Target, holo-[acyl-carrier-protein] synthase from unclassified Gammaproteobacteria: MIYGVGTDICKLSRIESMKSLDAFAEKILSDNEKKIFSSKDETQKIKFLGLQFAAKEAFVKALGTGFKKPMMPNQISVLRNDEGKPIIEFDESIKSFINDLGIKSSHVSLSDDGGYAVAFVILEA

Starting nanobody, numbered sequentially rather than by an antibody scheme: QVQLVESGGGLVQAGGSLRLSCAASGYISSVKVMGWYRQAPGKERELVAGIILYIDITYYADSVKGRFTISRDNAKNTVYLQMNSLKPEDTAVYYCAAPRFFSSEFDYWGQGTQVTVSS

Structure prediction before any mutation:
Amino acid sequence: MIYGVGTDICKLSRIESMKSLDAFAEKILSDNEKKIFSSKDETQKIKFLGLQFAAKEAFVKALGTGFKKPMMPNQISVLRNDEGKPIIEFDESIKSFINDLGIKSSHVSLSDDGGYAVAFVILEA
Amino acid sequence: QVQLVESGGGLVQAGGSLRLSCAASGYISSVKVMGWYRQAPGKERELVAGIILYIDITYYADSVKGRFTISRDNAKNTVYLQMNSLKPEDTAVYYCAAPRFFSSEFDYWGQGTQVTVSS
Repeated sequence: MIYGVGTDICKLSRIESMKSLDAFAEKILSDNEKKIFSSKDETQKIKFLGLQFAAKEAFVKALGTGFKKPMMPNQISVLRNDEGKPIIEFDESIKSFINDLGIKSSHVSLSDDGGYAVAFVILEA
Repeated sequence: QVQLVESGGGLVQAGGSLRLSCAASGYISSVKVMGWYRQAPGKERELVAGIILYIDITYYADSVKGRFTISRDNAKNTVYLQMNSLKPEDTAVYYCAAPRFFSSEFDYWGQGTQVTVSS
């Protein structure tokens, strides 16, 4: 059963306008995502941040709560499986919170074009 | 159902400073981003600065980086724009806004405050 659906659109020029990309990355990326981020060149960093941020925003829209304690963006990882499909993983600190909401599975799709990154998330209970 | 009210505009000489305030009220829990836009006569409205409230990350137009600083008072649901080293080119109506990152659709806007920088 669908618990919620969320979508978000991230303008990449807004990411470029950040006072510090590293500070933004620190706030929104998990440790595993930071490893991926650090290997990218400047243009790839902007697109990566846009995709990851859009996915996390779409996720909390699907929850209906937005980001607030106990859940913050860096406790969610948006990674790729062996086939390159985006997947969502949760830090141990928020797993019980997610489970208490009755969420059994999550799905994410990502795209970027024309200076925008888009994410779509479905949560199943 | 969010209201935004700007204050602090006025006339100032080039090289001077002003501090704008924007107070948010109403259903403010839905506001995730707040920012400042400006519109000079005959020009399109442009971004000046913004802040992503829940992570306290700021962003700026290139034309104002290093001169303007956006900040927030969490207790008062207020954002500020400290404008230093003002130039005549900064003359505009300044609007407080609560935009989504990518769209002006469903944005909340204040009434605007005039900033005039004389040479």

Every structure and binding outcome here is computed, and nothing has been measured.

## T58V

In the binder's CDR2, T58 forms a backbone-to-backbone hydrogen bond with target K19. True or false: T58V changes binding very little from the reference, for now the starting design?

False; predicted binding deteriorates sharply, and no reliable pose emerges. Valine keeps the same backbone, so the contacts do not explain this.

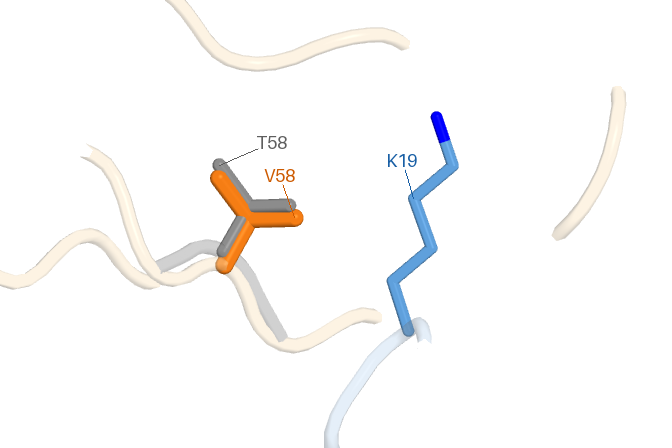
T58V overlaid on the reference pose near target K19, with the old side chain gray, the new one orange and target residues blue. The close-ups each come from a single predicted structure, whose polar contacts are dashed; some don't hold up in repeat predictions, and the text doesn't count them.

## Y54F+Y59W

In CDR2, Y54 hydrogen-bonds to target E57 and packs against F67 and P73, while Y59 rests on target R14, S17 and M18. Does binding go down after Y54F+Y59W?

Yes, predicted binding falls steeply, with no dependable pose. The missing hydroxyl at 54 or the added bulk at 59 could be responsible.

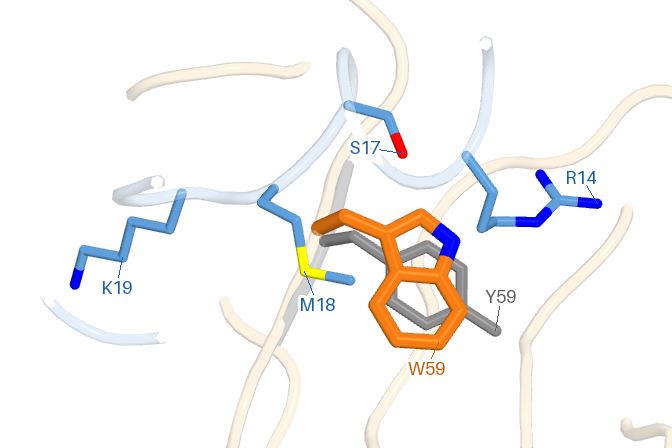
Y59W overlaid on the reference pose, with target R14, S17, M18 and K19.

## Y54R

Y54R replaces the ring lying against target F67 and P73 with a positive side chain, near target E57. Is there any binding benefit?

None; it is a large predicted liability, and the pose becomes uncertain. A potential charge pair apparently cannot substitute for tyrosine's fit.

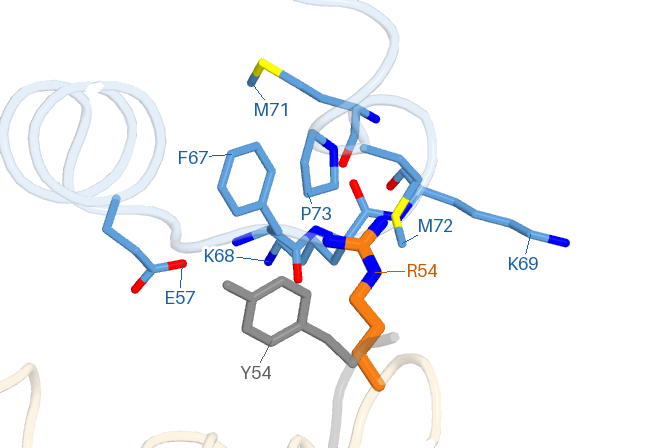
Y54R overlaid on the reference pose, with target E57, F67, M72 and P73.

## I55E+Y59H

CDR2's I55 sits against target F24, K27 and P73, and Y59 covers target R14, S17 and M18. Would I55E+Y59H disrupt binding?

Yes, predicted binding is badly disrupted, leaving no trustworthy pose. Burying a charge in a largely nonpolar patch is plausibly costly, though histidine may share the blame.

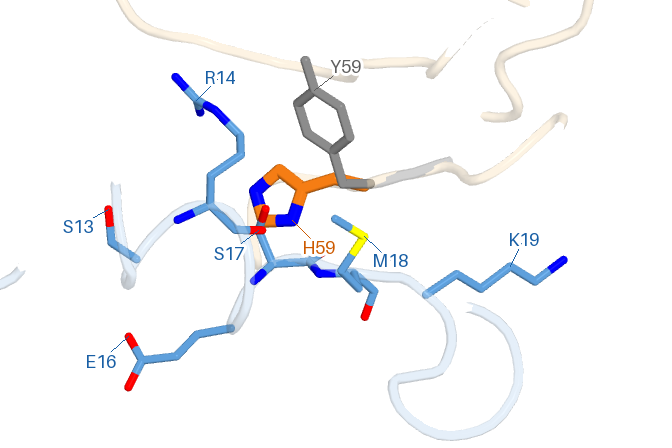
Y59H overlaid on the reference pose, with target R14, S17 and M18.

## F102Q

F102, in CDR3, touches target C10. Is F102Q an upgrade over the reference?

No, it is a predicted sideways move, and the reference stays. Q102 lies against target K61, and binder F101 picks up target T65 and G66. The loop seems able to resettle without this ring.

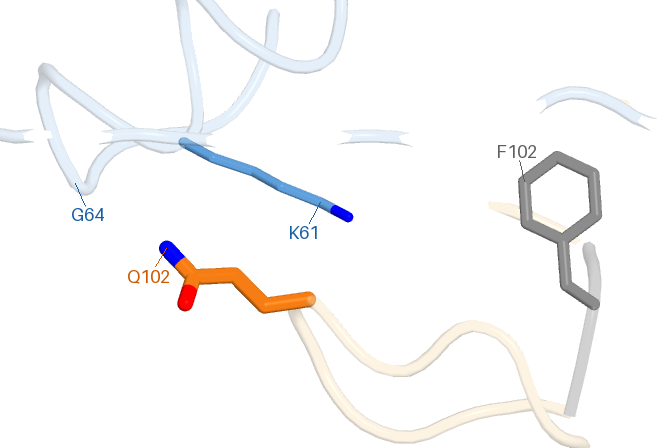
F102Q with target K61 and G64, the old binder overlaid on the new pose.

## P99E

CDR3's P99 has no lasting contact with the target. Is binding tighter or looser after P99E?

Much tighter, by prediction, and this variant becomes the reference. E99 forms a salt bridge with target R14. The charge pair may help, as may freeing the loop from proline's rigidity.

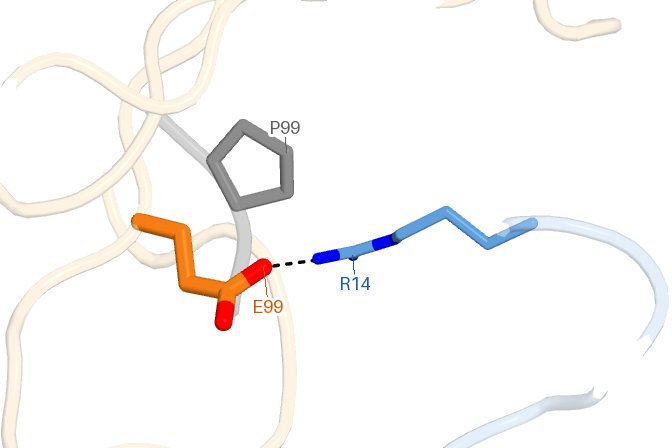
P99E with target R14, the old binder overlaid on the new pose.

## Y54L

Y54 still hydrogen-bonds to target E57 and leans on F67 and P73. True or false: Y54L makes little difference to binding?

False; predicted binding deteriorates. L54 touches target F67 and M72 but cannot bond to E57. Binder I55 loses target P73, while binder S103 gains a backbone hydrogen bond to target R14. Nonpolar packing alone seems insufficient here.

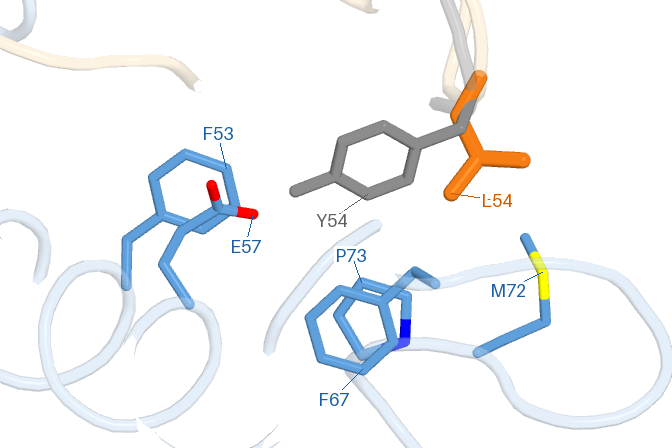
Y54L with target E57, F67, M72 and P73.

## S29F+F101S

CDR1's S29 makes no regular target contact, and CDR3's F101 now lies against target G66 and F67. Does binding drop after S29F+F101S?

Yes, it is predicted to drop. F29 finds no steady partner, and S101 only grazes target E57. Losing the ring at 101 is the likelier cause, although neither substitution is tested alone.

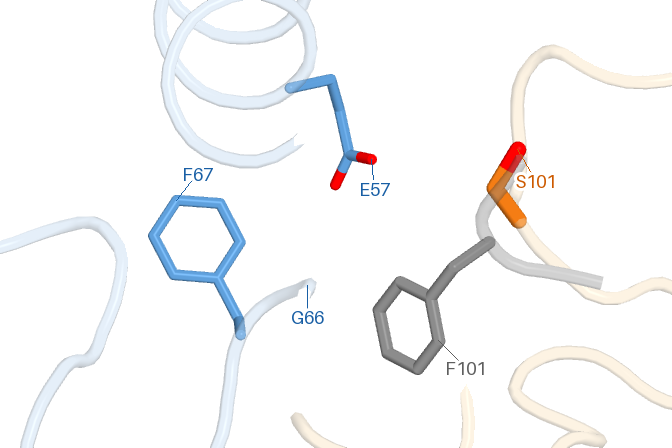
F101S with target E57, G66 and F67.

## E99S+E105R

In CDR3, E99 pairs with target R14, while E105 has no consistent partner. Does E99S+E105R bring any benefit?

No predicted benefit and no harm, so the reference stands. Neither new residue holds a target contact. The salt bridge thus looks dispensable: removing proline may explain the earlier gain, unless R105 somehow compensates.

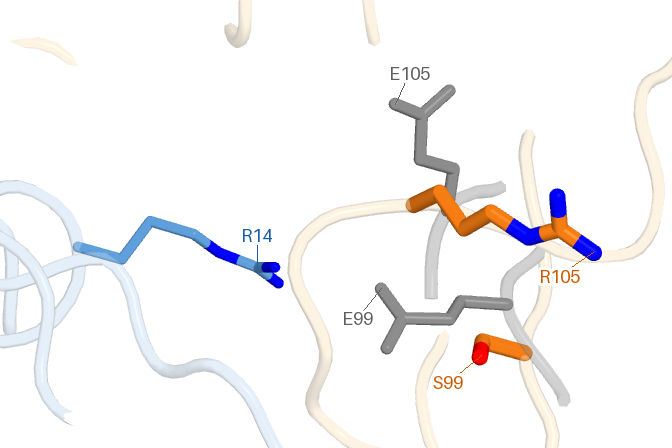
E99S+E105R with target R14.

## I52F+Y59Q

In CDR2, I52 just brushes target M18, F24 and F53, and Y59 rests on target R14, S17 and M18. Would I52F+Y59Q disrupt binding?

No, predicted binding looks undisturbed, and the reference is retained. F52 packs against target R14, M18 and F53, while Q59 keeps S17 and M18 and hydrogen-bonds to S17. Binder I57 loses target M18, and binder K65 loses target S17. Gains and losses may cancel.

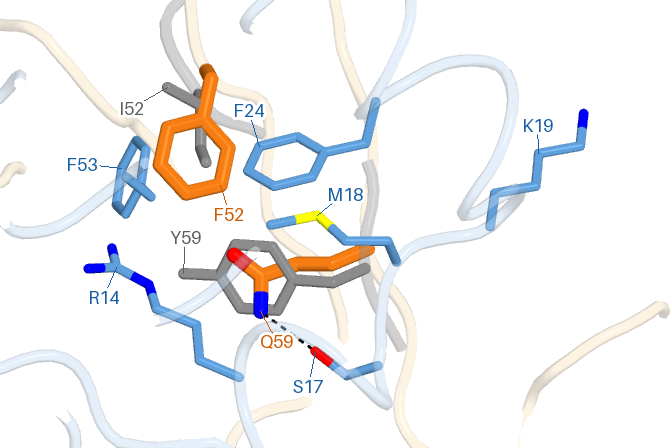
I52F+Y59Q with target R14, S17, M18 and F53.

## F101W+F102N

In the reference's CDR3, F101 contacts target G66 and F67, and F102 contacts target K61, G64 and T65. Is F101W+F102N an upgrade?

Yes, a predicted upgrade, and it becomes the reference. W101 spans target E57, V60, G66 and F67, while N102 has no stable contact. Binder K32 now meets target E57, though close to the like-charged K61. Tryptophan's broader ring plausibly helps, but its effect is not isolated.

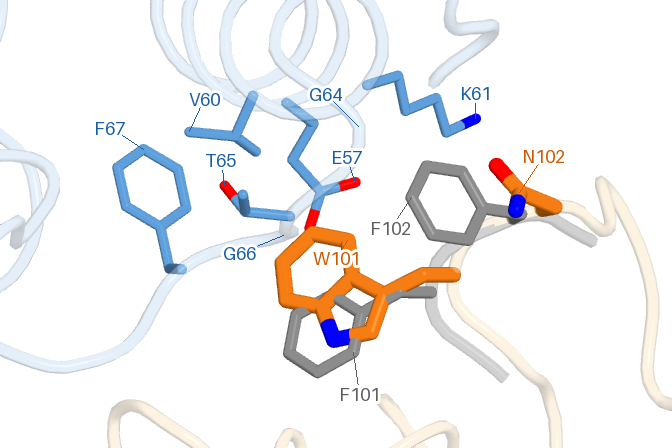
F101W+F102N with target E57, V60, K61, G66 and F67.

## Y54K

Y54K puts a flexible, positive side chain where tyrosine meets target E57, F67 and P73. Does binding get tighter or looser?

Looser, according to the prediction. K54 bonds to the backbone of target F67 and touches F67 and M72, without pairing with E57. Binder K32 leaves target E57 and approaches the positive R14, and binder W101 trades target V60 for K61. Tyrosine probably helps position these neighbors.

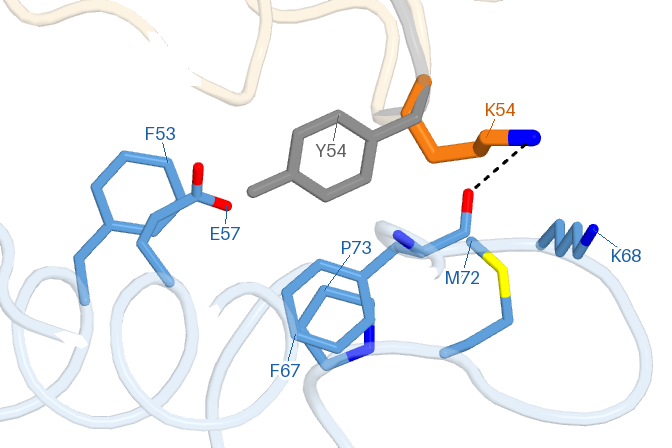
Y54K with target E57, F67, M72 and P73.

## I55Y+D56N

In CDR2, I55 packs against target F24, K27 and P73, with a backbone hydrogen bond to K27, which D56 only skims. True or false: I55Y+D56N leaves binding much as it is?

False; predicted binding deteriorates greatly. Y55 loses target F24, reaches I28 and F53, and hydrogen-bonds to E57, while binder Y54 and K32 both lose that glutamate. N56 still only skims target K27. The larger residue at 55 may displace better-placed partners, though the lost charge at 56 could also matter.

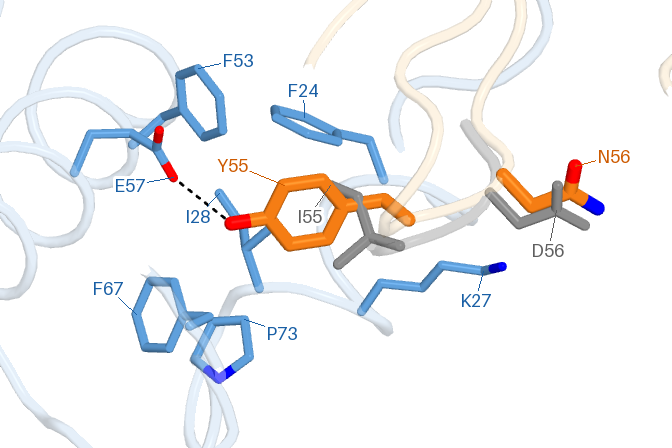
I55Y+D56N with target F24, K27, I28, F53 and E57.

## K32T+Y54P

CDR1's K32 forms a salt bridge with target E57 near K61, and Y54 engages target E57, F67 and P73. Does binding go down with K32T+Y54P?

Yes, predicted binding goes far down. T32 has no persistent contact, P54 keeps only target F67, and binder W101 slips from target V60 and F67 toward K61 and G64. Removing both polar partners of target E57 is a likely cause, and proline may also distort CDR2.

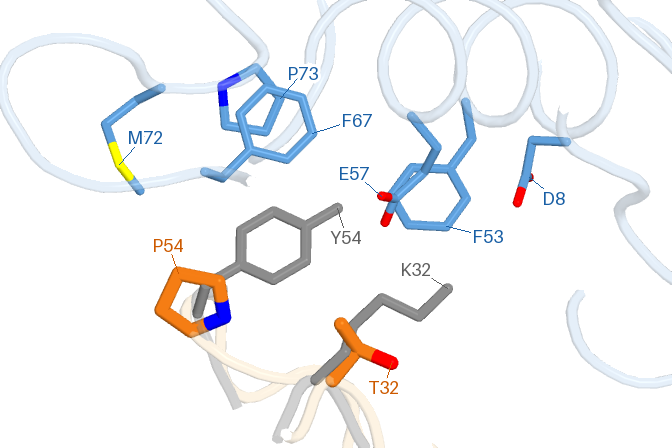
K32T+Y54P with target D8, E57, F67 and P73.

## I52S+Y59T

Binder I52 lightly touches target M18 and F53, and Y59 covers target R14, S17 and M18. Is anything gained from I52S+Y59T?

Nothing; it is a major predicted liability, with no credible pose. Shrinking both side chains probably leaves the patch around target M18 poorly filled.

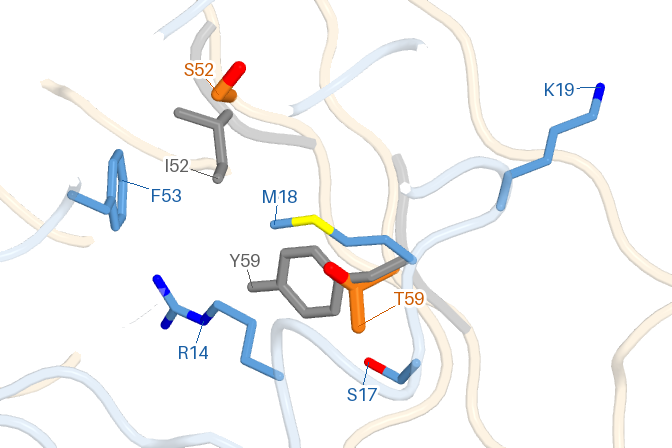
I52S+Y59T overlaid on the reference pose, with target R14, S17, M18 and F53.

## S103T

CDR3's S103 makes only glancing contact with target K61. Would S103T disrupt binding?

No, predicted binding is essentially unchanged, and the reference remains. T103 touches target K61 just as lightly, so the extra methyl probably has little to press against.

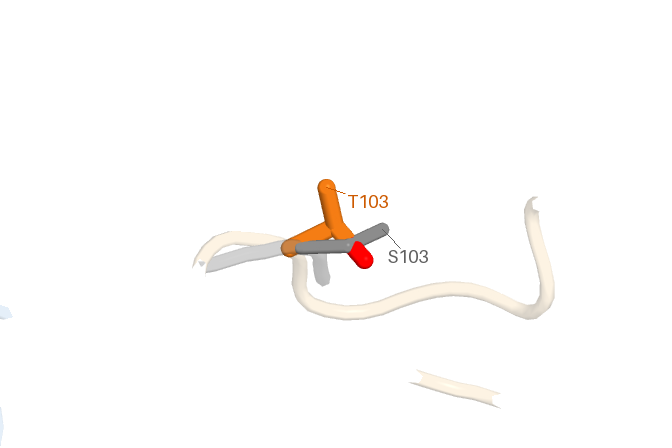
S103T, with no target residue near enough to draw.

## Y59F+F106K

Y59 lies on target R14, S17 and M18, and CDR3's F106 just reaches target R14. Is Y59F+F106K an upgrade?

Yes, it is a predicted upgrade and becomes the reference. F59 keeps the same partners, suggesting that the hydroxyl is unnecessary, and K106 has no steady contact. Binder K32 gains a salt bridge with target D8, which may explain the improvement, but neither substitution can be credited alone.

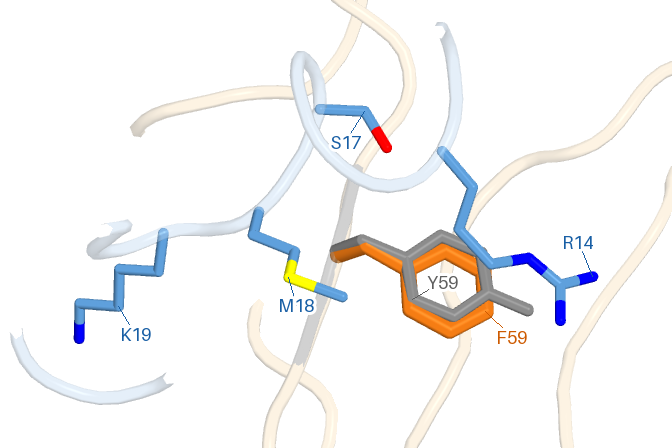
Y59F with target R14, S17, M18 and K19.

## What the predictions favor

The best design carries Y59F+P99E+F101W+F102N+F106K. It has a confidently modelled interface and far better predicted binding than the start.

Final sequence: QVQLVESGGGLVQAGGSLRLSCAASGYISSVKVMGWYRQAPGKERELVAGIILYIDITFYADSVKGRFTISRDNAKNTVYLQMNSLKPEDTAVYYCAAERWNSSEKDYWGQGTQVTVSS

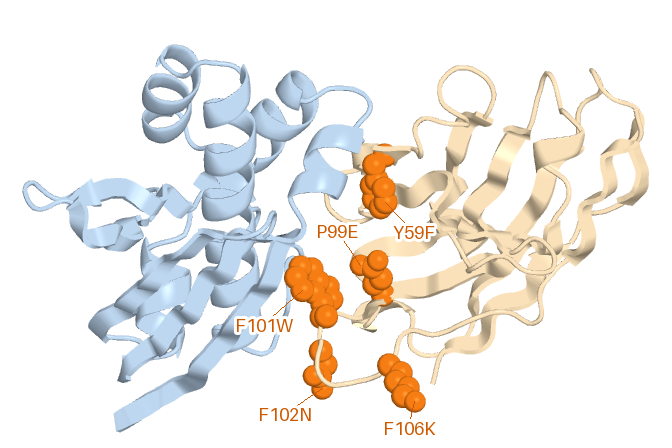
The final complex, with the target pale blue, the binder pale orange and side chains that differ from the start as orange spheres.

The predictions favor a largely intact CDR2. Keep tyrosine at binder position 54, where it combines a hydrogen bond to target E57 with packing on F67 and P73; every variant replacing it fares worse. Binder I55 and I57 supply compact nonpolar side chains around target F24 and K27. Binder T58 and Y60 make backbone bonds to target K19 and S17, respectively, and even valine at 58 is disfavored. At binder 59, phenylalanine or tyrosine suits target R14, S17 and M18, while glutamine is tolerated alongside F52.

Outside CDR2, the models favor a large aromatic at binder 101 against target V60, G66 and F67, and lysine at binder 32 to pair with target D8 and E57. Glutamate at binder 99 pairs with target R14, but avoiding proline there may matter more than the charge. Binder positions 102 and 103 accept polar side chains.

On evidence from paired substitutions only, avoid charge or extra bulk at binder 55, a small side chain at 101, and shrinking 52 and 59 together.